Client: The target is a Rieske domain-containing protein from Mucilaginibacter: MIASAGVAIGSLASCSTLPVYQTAISNQTVTVPASLFEKSNLQIIQPKNLYYNIALKKENDGSYTALLLRCTHADNQLITTGNGYKCTLHGSAFNQEGQVTIGPAEKPLHKYPTEINNGQIIIHLS

The starting nanobody is: QVQLQESGGGLVQAGGSLRLSCAASGRTFSLYTMGWFRQAPGKEREFVATIDAFEGSTYYTDSVKGRFTISRDNAKNTVYLQMNSLKPDDTAVYYCAANKPIPMRDFLDQKNLYWGQGTQVTVSS

In silico complex, binder last:
């Protein structure tokens, strides 16, 4: 939902309000409760002491995809859009699967392996 | 935190080759951007090479491109610098450096990096 009183008429302001889940890194992993996905298929994970956020997406088959939100062109932190991720430095864009849709980036986002154990999603950072 | 120890320095004739190693302590090596810097007598420490923690992407200072290769072995917690076609101008103390991933410009500016003790490389003409 987007709008502003200063834009043409009847405009409404809307910002992305995707949750940011802050957690610690332990044993080279990040652990996220699966209950976070009861009402949303996308969570933005902010590991303590890591510069970049991770997008964690619940797939239709019940698996999870973890993407490092680091632009593959110039290492800028990515922000979320309604349909993917974008770099505000040079304008690169990536779809929800982390594939480049608009350059200058040329490589897909780094993807982390995930597993599910006892209601927890484990993201392996190494 | 990480502790770094370089080895493999020494005396070598111009045109020769040398491989430096940097052993890292700790279980988080695979999460670190690793790099090499060098400091010649009377000069400021300068960037040589880096390798990221993700896809292993590398970056080199211009004076070593094509001659030096950085690589890493996460199973051994070790980063290497293969130095070929060595020149007297490569004479320096070589330092291993590390940080968790940050934008490249901050790494190159030496912001809050962990450092090894250094290893001397001397290239005779």
């Amino acid at each position: 939902m987007i709008a502003s009183a200063g834009v043409a008429i009847g405009s409404l302001a809307s910002c992305s309000t995707l949750p940011v889940y802050q957690t610690a890194i332990s044993n080279q992993t990040v652990t996220v409760p699966a209950s976070l996905f009861e009402k949303s298929n996308l969570q933005i994970i902010q590991p303590k002491n890591l510069y970049y956020n991770i997008a964690l997406k619940k797939e239709n088959d019940g698996s999870y995809t973890a993407l490092l939100l680091r632009c593959t062109h110039a290492d800028n932190q990515l922000i979320t859009t309604g349909n993917g991720y974008k770099c505000t430095l040079h304008g690169s864009a990536f779809n929800q699967e982390g594939q480049v849709t608009i350059g200058p980036a040329e490589k897909p986002l780094h993807k982390y392996p995930t597993e599910i154990n006892n209601g927890q999603i484990i993201i392996h950072l190494s | 935190q990480v502790q770094l120890q370089e080895s493999g320095g020494g005396l070598v004739q111009a045109g020769g080759s040398l491989r430096l190693s940097c052993a890292a302590s700790g279980r988080t090596f695979s999460l670190y951007t690793m790099g090499w810097f060098r400091q010649a007598p009377g000069k400021e420490r300068e960037f040589v090479a880096t390798i990221d923690a993700f896809e292993g992407s590398t970056y080199y200072t211009d004076s070593v491109k094509g001659r030096f290769t950085i690589s890493r072995d996460n199973a051994k917690n070790t980063v290497y610098l293969q130095m070929n076609s060595l020149k007297p101008d490569d004479t320096a103390v070589y330092y291993c450096a590390a940080n968790k991933p940050i934008p490249m410009r901050d790494f190159l500016d030496q912001k809050n990096l962990y450092w090894g003790q250094g290893t001397q490389v001397t290239v005779s003409s």

Consultant: All structures and binding effects here are model predictions, so experiments might show otherwise.

Client: Numbering sequentially along each chain, is there any binding penalty from the nanobody changes R27L and L31I?

Consultant: Yes, a predicted penalty. In CDR1, Arg27's backbone hydrogen-bonds to target Gln28, while Leu31 rests against target Gln28 and Leu125. The variant has no reliable placement, so the cause is unclear.

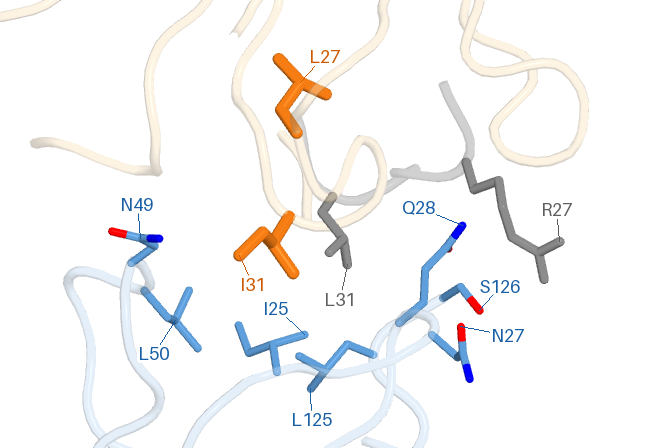
R27L and L31I near target Gln28 and Leu125, with old side chains gray, new ones orange and target residues blue. Only one of the repeated predictions is pictured each time, with dashes for its possible hydrogen bonds; a bond that most other predictions lack is treated as absent in the text.

Client: Would you keep or drop a design with E55R and P103I?

Consultant: Drop it; predicted binding suffers badly, and no dependable pose emerges. Originally, CDR2's Glu55 hydrogen-bonds to target His110, and CDR3's Pro103 lies against target Tyr51. Reversing the charge or losing proline's rigidity could be responsible.

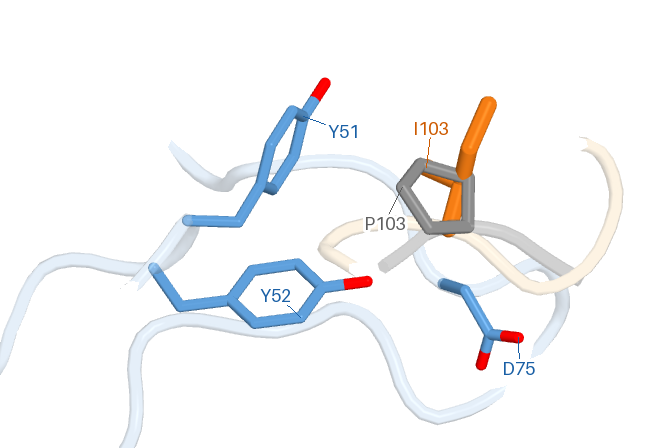
P103I overlaid on the earlier pose, near target Tyr51, Tyr52 and Asp75.

Client: Predict the consequence of F54L and P103L for target engagement.

Consultant: Probably much weaker engagement. CDR2's Phe54 nestles against target Leu68, Arg70 and His110. Leucine may replace neither that flat ring nor the binder's rigid Pro103, though there is no trustworthy pose to check.

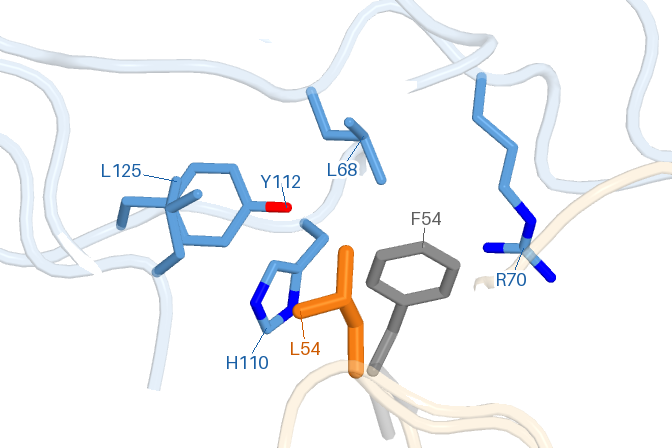
F54L overlaid on the earlier pose, near target Leu68, Arg70 and His110.

Client: Say we put K100L and M104V into the binder. Gain, loss, or no real change?

Consultant: A large predicted gain, making this the best design so far. In CDR3, Lys100 only grazes target Ile25 and Asn49, whereas Leu100 settles against Asn49. Met104 skims target Asp75, whereas Val104 makes a backbone hydrogen bond to it. Shorter, branched side chains may seat the loop better, but their contributions can't be separated.

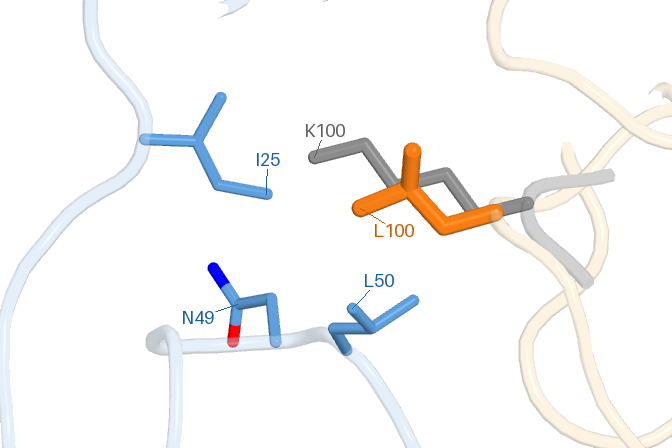
K100L beside target Ile25, Asn49 and Leu50.

Client: Any binding penalty from adding S57R and N99A?

Consultant: Yes, a computed penalty. Unlike serine, CDR2's Arg57 reaches the target, hydrogen-bonding to its Thr72 and His73 backbone, but it also approaches the target's positive Arg70. Binder position 99 makes no lasting contact either way. Repulsion or altered CDR3 support might outweigh the new bonds.

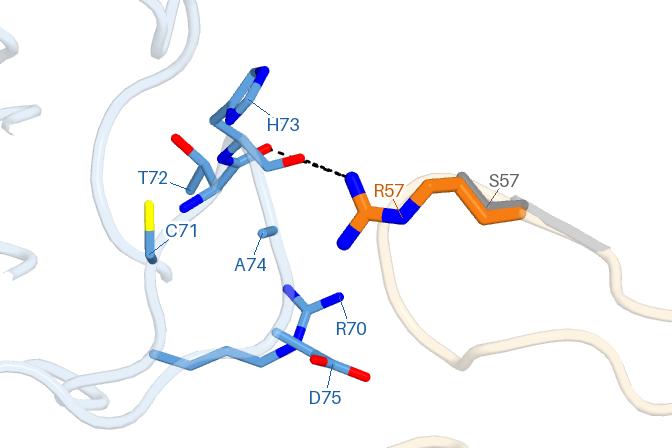
S57R near target Arg70, Thr72 and His73, with the old binder overlaid on the new pose.

Client: Keep or drop F54W, P101L and D106Y?

Consultant: Drop them; modelled binding suffers greatly. Trp54 loses phenylalanine's contact with target Leu68, and Leu101 retains target Leu50 but loses proline's contact with target Tyr52. Tyr106 gains packing against target Tyr51, apparently too little to compensate.

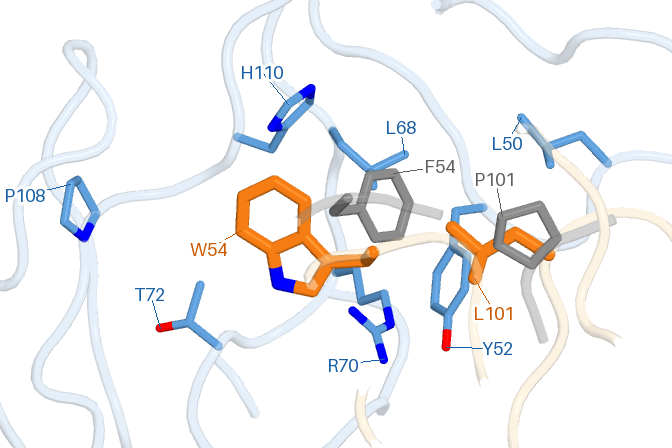
F54W and P101L among target Leu50, Tyr52, Leu68, Arg70 and His110.

Client: What do you predict for T33N, D106L and L108A?

Consultant: Probably stronger engagement, so all three carry forward. CDR3's Asp106 hardly meets target Tyr51, while Leu106 packs against it, plausibly because a nonpolar chain suits the ring. Binder positions 33 and 108 have no stable contact before or after, but could act indirectly. The binder's Glu55 also gains a salt bridge to target Arg70.

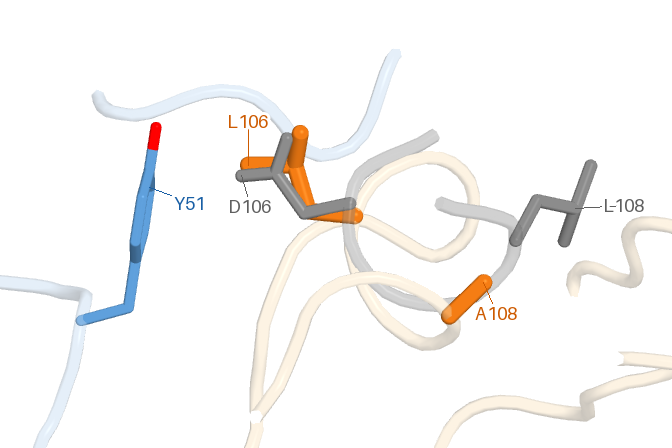
D106L and L108A with target Tyr51.

Client: Suppose we add S30N and I102F. Gain, loss, or neither?

Consultant: A large predicted loss. Binder position 30 stays marginal, and Phe102 meets target Tyr51 as isoleucine does. However, the binder loses Leu106's packing and Glu55's salt bridge, suggesting that the bulkier ring may disturb the fit.

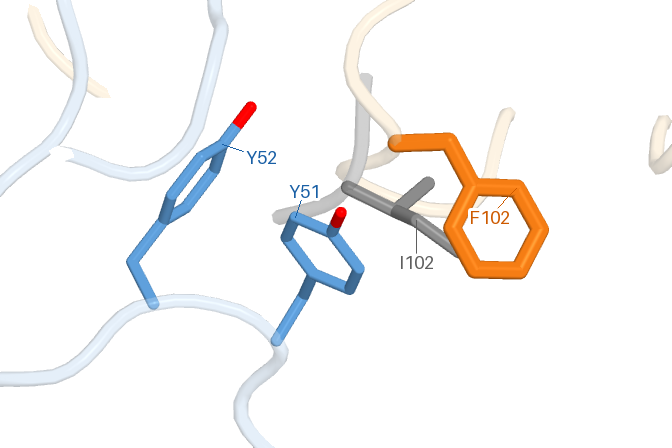
I102F beside target Tyr51 and Tyr52.

Client: Any penalty from L31T, D52N and R105Y?

Consultant: Yes, weaker binding is expected. Two salt bridges disappear: binder Asp52 to target Arg70, and binder Arg105 to target Asp75. The neutral replacements only brush the target. Thr31 trades packing against target Leu125 for a hydrogen bond to its backbone, which seemingly can't make up the difference.

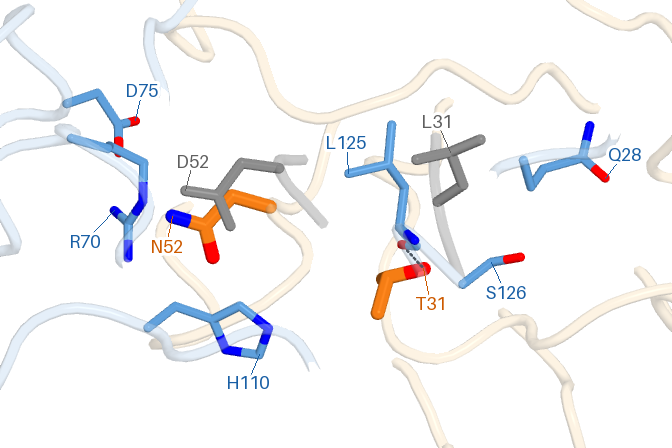
L31T and D52N near target Arg70, Asp75 and Leu125.

Client: Would you keep S57R with L106M?

Consultant: Keep it; predicted binding improves, giving the best design so far. Where Ser57 has no steady contact, Arg57 again bonds to the target's Thr72 and His73 backbone near Arg70. Now it also packs against target Ala74 and Asp75 and forms a salt bridge with the latter, perhaps offsetting the repulsion. Met106 preserves leucine's contact with target Tyr51. Both the background and the partner change differ from the earlier S57R design, so arginine alone can't take the credit.

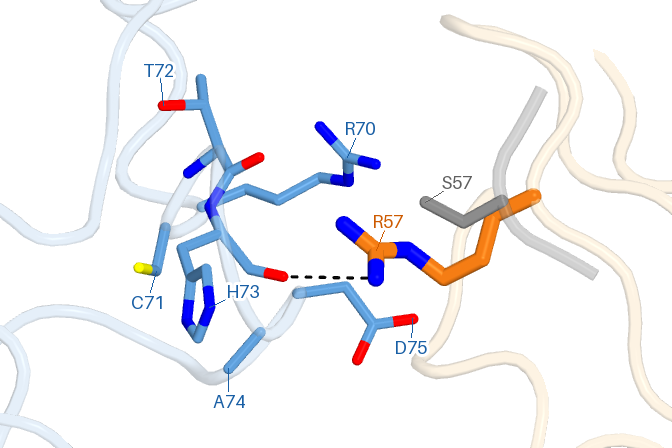
S57R beside the target stretch from Arg70 to Asp75.

Client: Predict the effect of R27Y, F54W and R57K.

Consultant: Probably far weaker engagement. Lys57 still touches target Asp75 but loses arginine's salt bridge and hydrogen bonds, suggesting that charge alone is insufficient. Trp54 keeps phenylalanine's contacts and adds target Tyr52, while binder position 27 stays peripheral. Either could still share the blame.

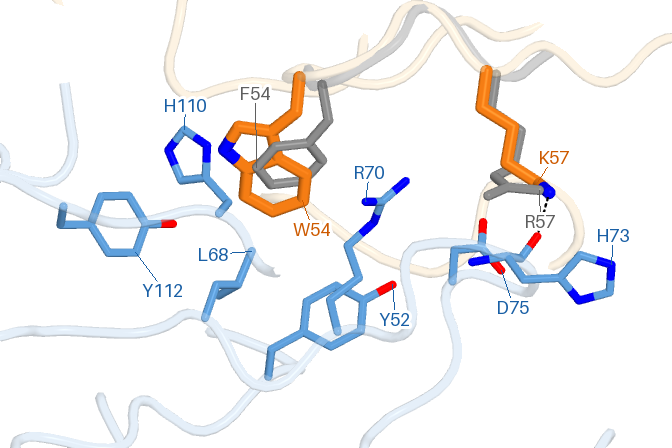
R57K and F54W among target Tyr52, Arg70, His73 and Asp75.

Client: Say we introduce I102S and R105K. Gain, loss, or no real change?

Consultant: A large modelled loss. Ser102 still touches target Tyr51, but Lys105 doesn't hold arginine's salt bridge to target Asp75. The pose shifts, and binder Arg57 loses its bridge too. Arginine's broad, forked tip may matter here, as may isoleucine's bulk.

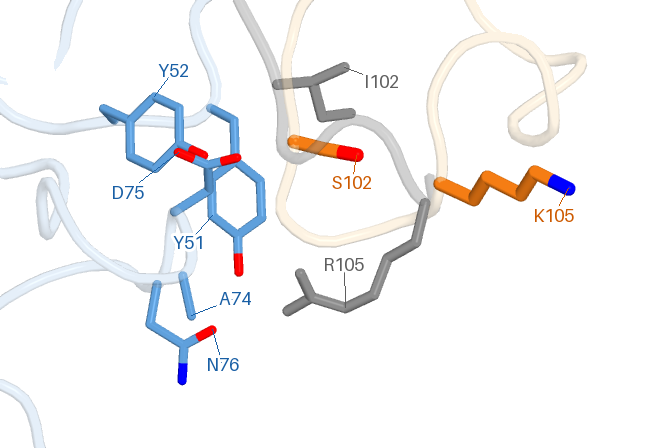
I102S and R105K near target Tyr51 and Asp75.

Client: Is there a penalty from F54N and R57Y?

Consultant: Yes, a heavy one is predicted. Asn54 keeps target Arg70 but gives up Leu68 and His110, probably being too small and polar. Tyr57 retains the bonds to the target's Thr72 and His73 backbone, yet has no charge to pair with target Asp75.

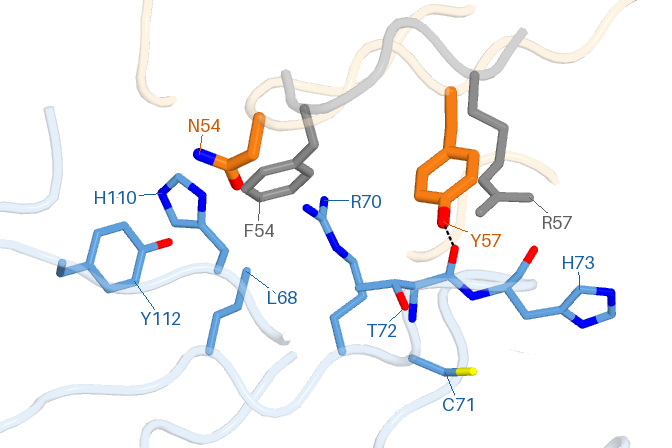
R57Y and F54N among target Leu68, Arg70, Thr72, His73 and His110.

Client: Keep or drop R27A, L100Q and P103E?

Consultant: Drop them; computed binding falls sharply, with no credible pose. Beforehand, binder Arg27 is marginal, Leu100 meets target Asn49, and Pro103 fits against target Tyr51, Tyr52 and Asp75. Glutamate might loosen the loop and repel that aspartate.

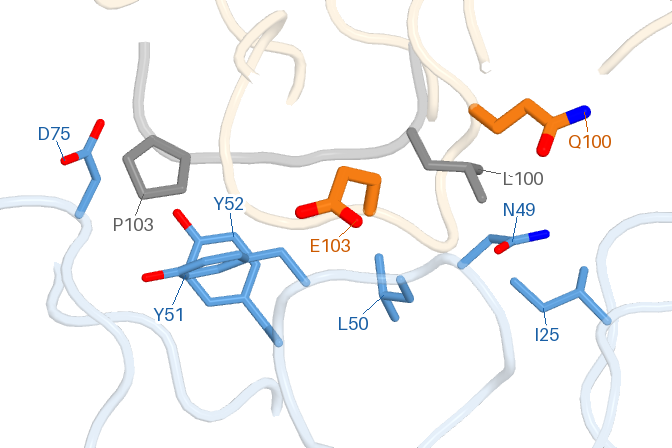
P103E and L100Q overlaid on the earlier pose, near target Asn49, Tyr51 and Asp75.

Client: What would R105P and M106D do to engagement?

Consultant: Probably weaken it greatly. Proline can't reproduce Arg105's salt bridge to target Asp75, and aspartate seems a poor substitute for Met106 against target Tyr51. With no reliable pose, that explanation is tentative.

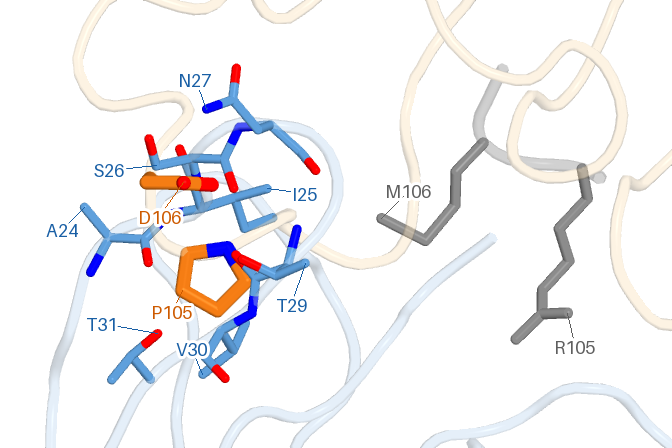
R105P and M106D overlaid on the earlier pose, with target Ile25, Ser26 and Asn27.

Client: Which design is best overall?

Consultant: The one carrying T33N, S57R, K100L, M104V, D106M and L108A. Its interface is confidently modelled, and it is predicted to bind far better than the start: QVQLQESGGGLVQAGGSLRLSCAASGRTFSLYNMGWFRQAPGKEREFVATIDAFEGRTYYTDSVKGRFTISRDNAKNTVYLQMNSLKPDDTAVYYCAANLPIPVRMFADQKNLYWGQGTQVTVSS

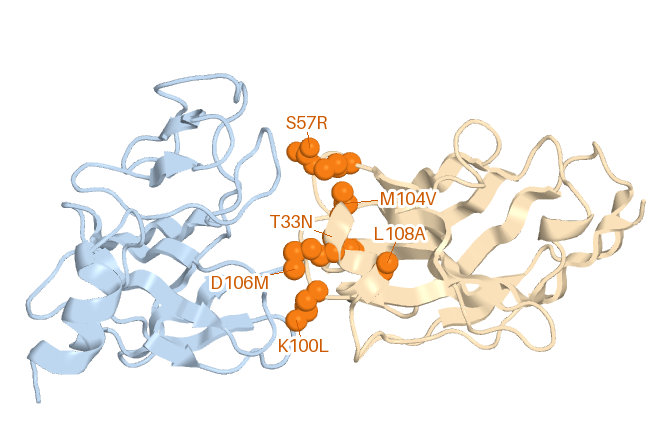
The final complex, with the target pale blue, the binder pale orange and changed side chains as orange spheres.

Client: What does this target want from a binder?

Consultant: The predictions favor nonpolar CDR3 side chains along the target's Asn49 to Tyr52 loop: Leu100, Pro101, Ile102, Pro103, and methionine or leucine at 106. They also favor binder Phe54 against target Leu68, Arg70 and His110, and binder Leu31 against target Gln28 and Leu125. Charges pair up, with binder Asp52 and Glu55 facing target Arg70, and binder Arg57 and Arg105 facing target Asp75, which also bonds to Val104's backbone.

They disfavor replacing the CDR3 prolines, resizing binder positions 54 or 102, neutralizing the salt bridges, or swapping either arginine for lysine. Because the changes come in groups, each single-position preference remains an inference.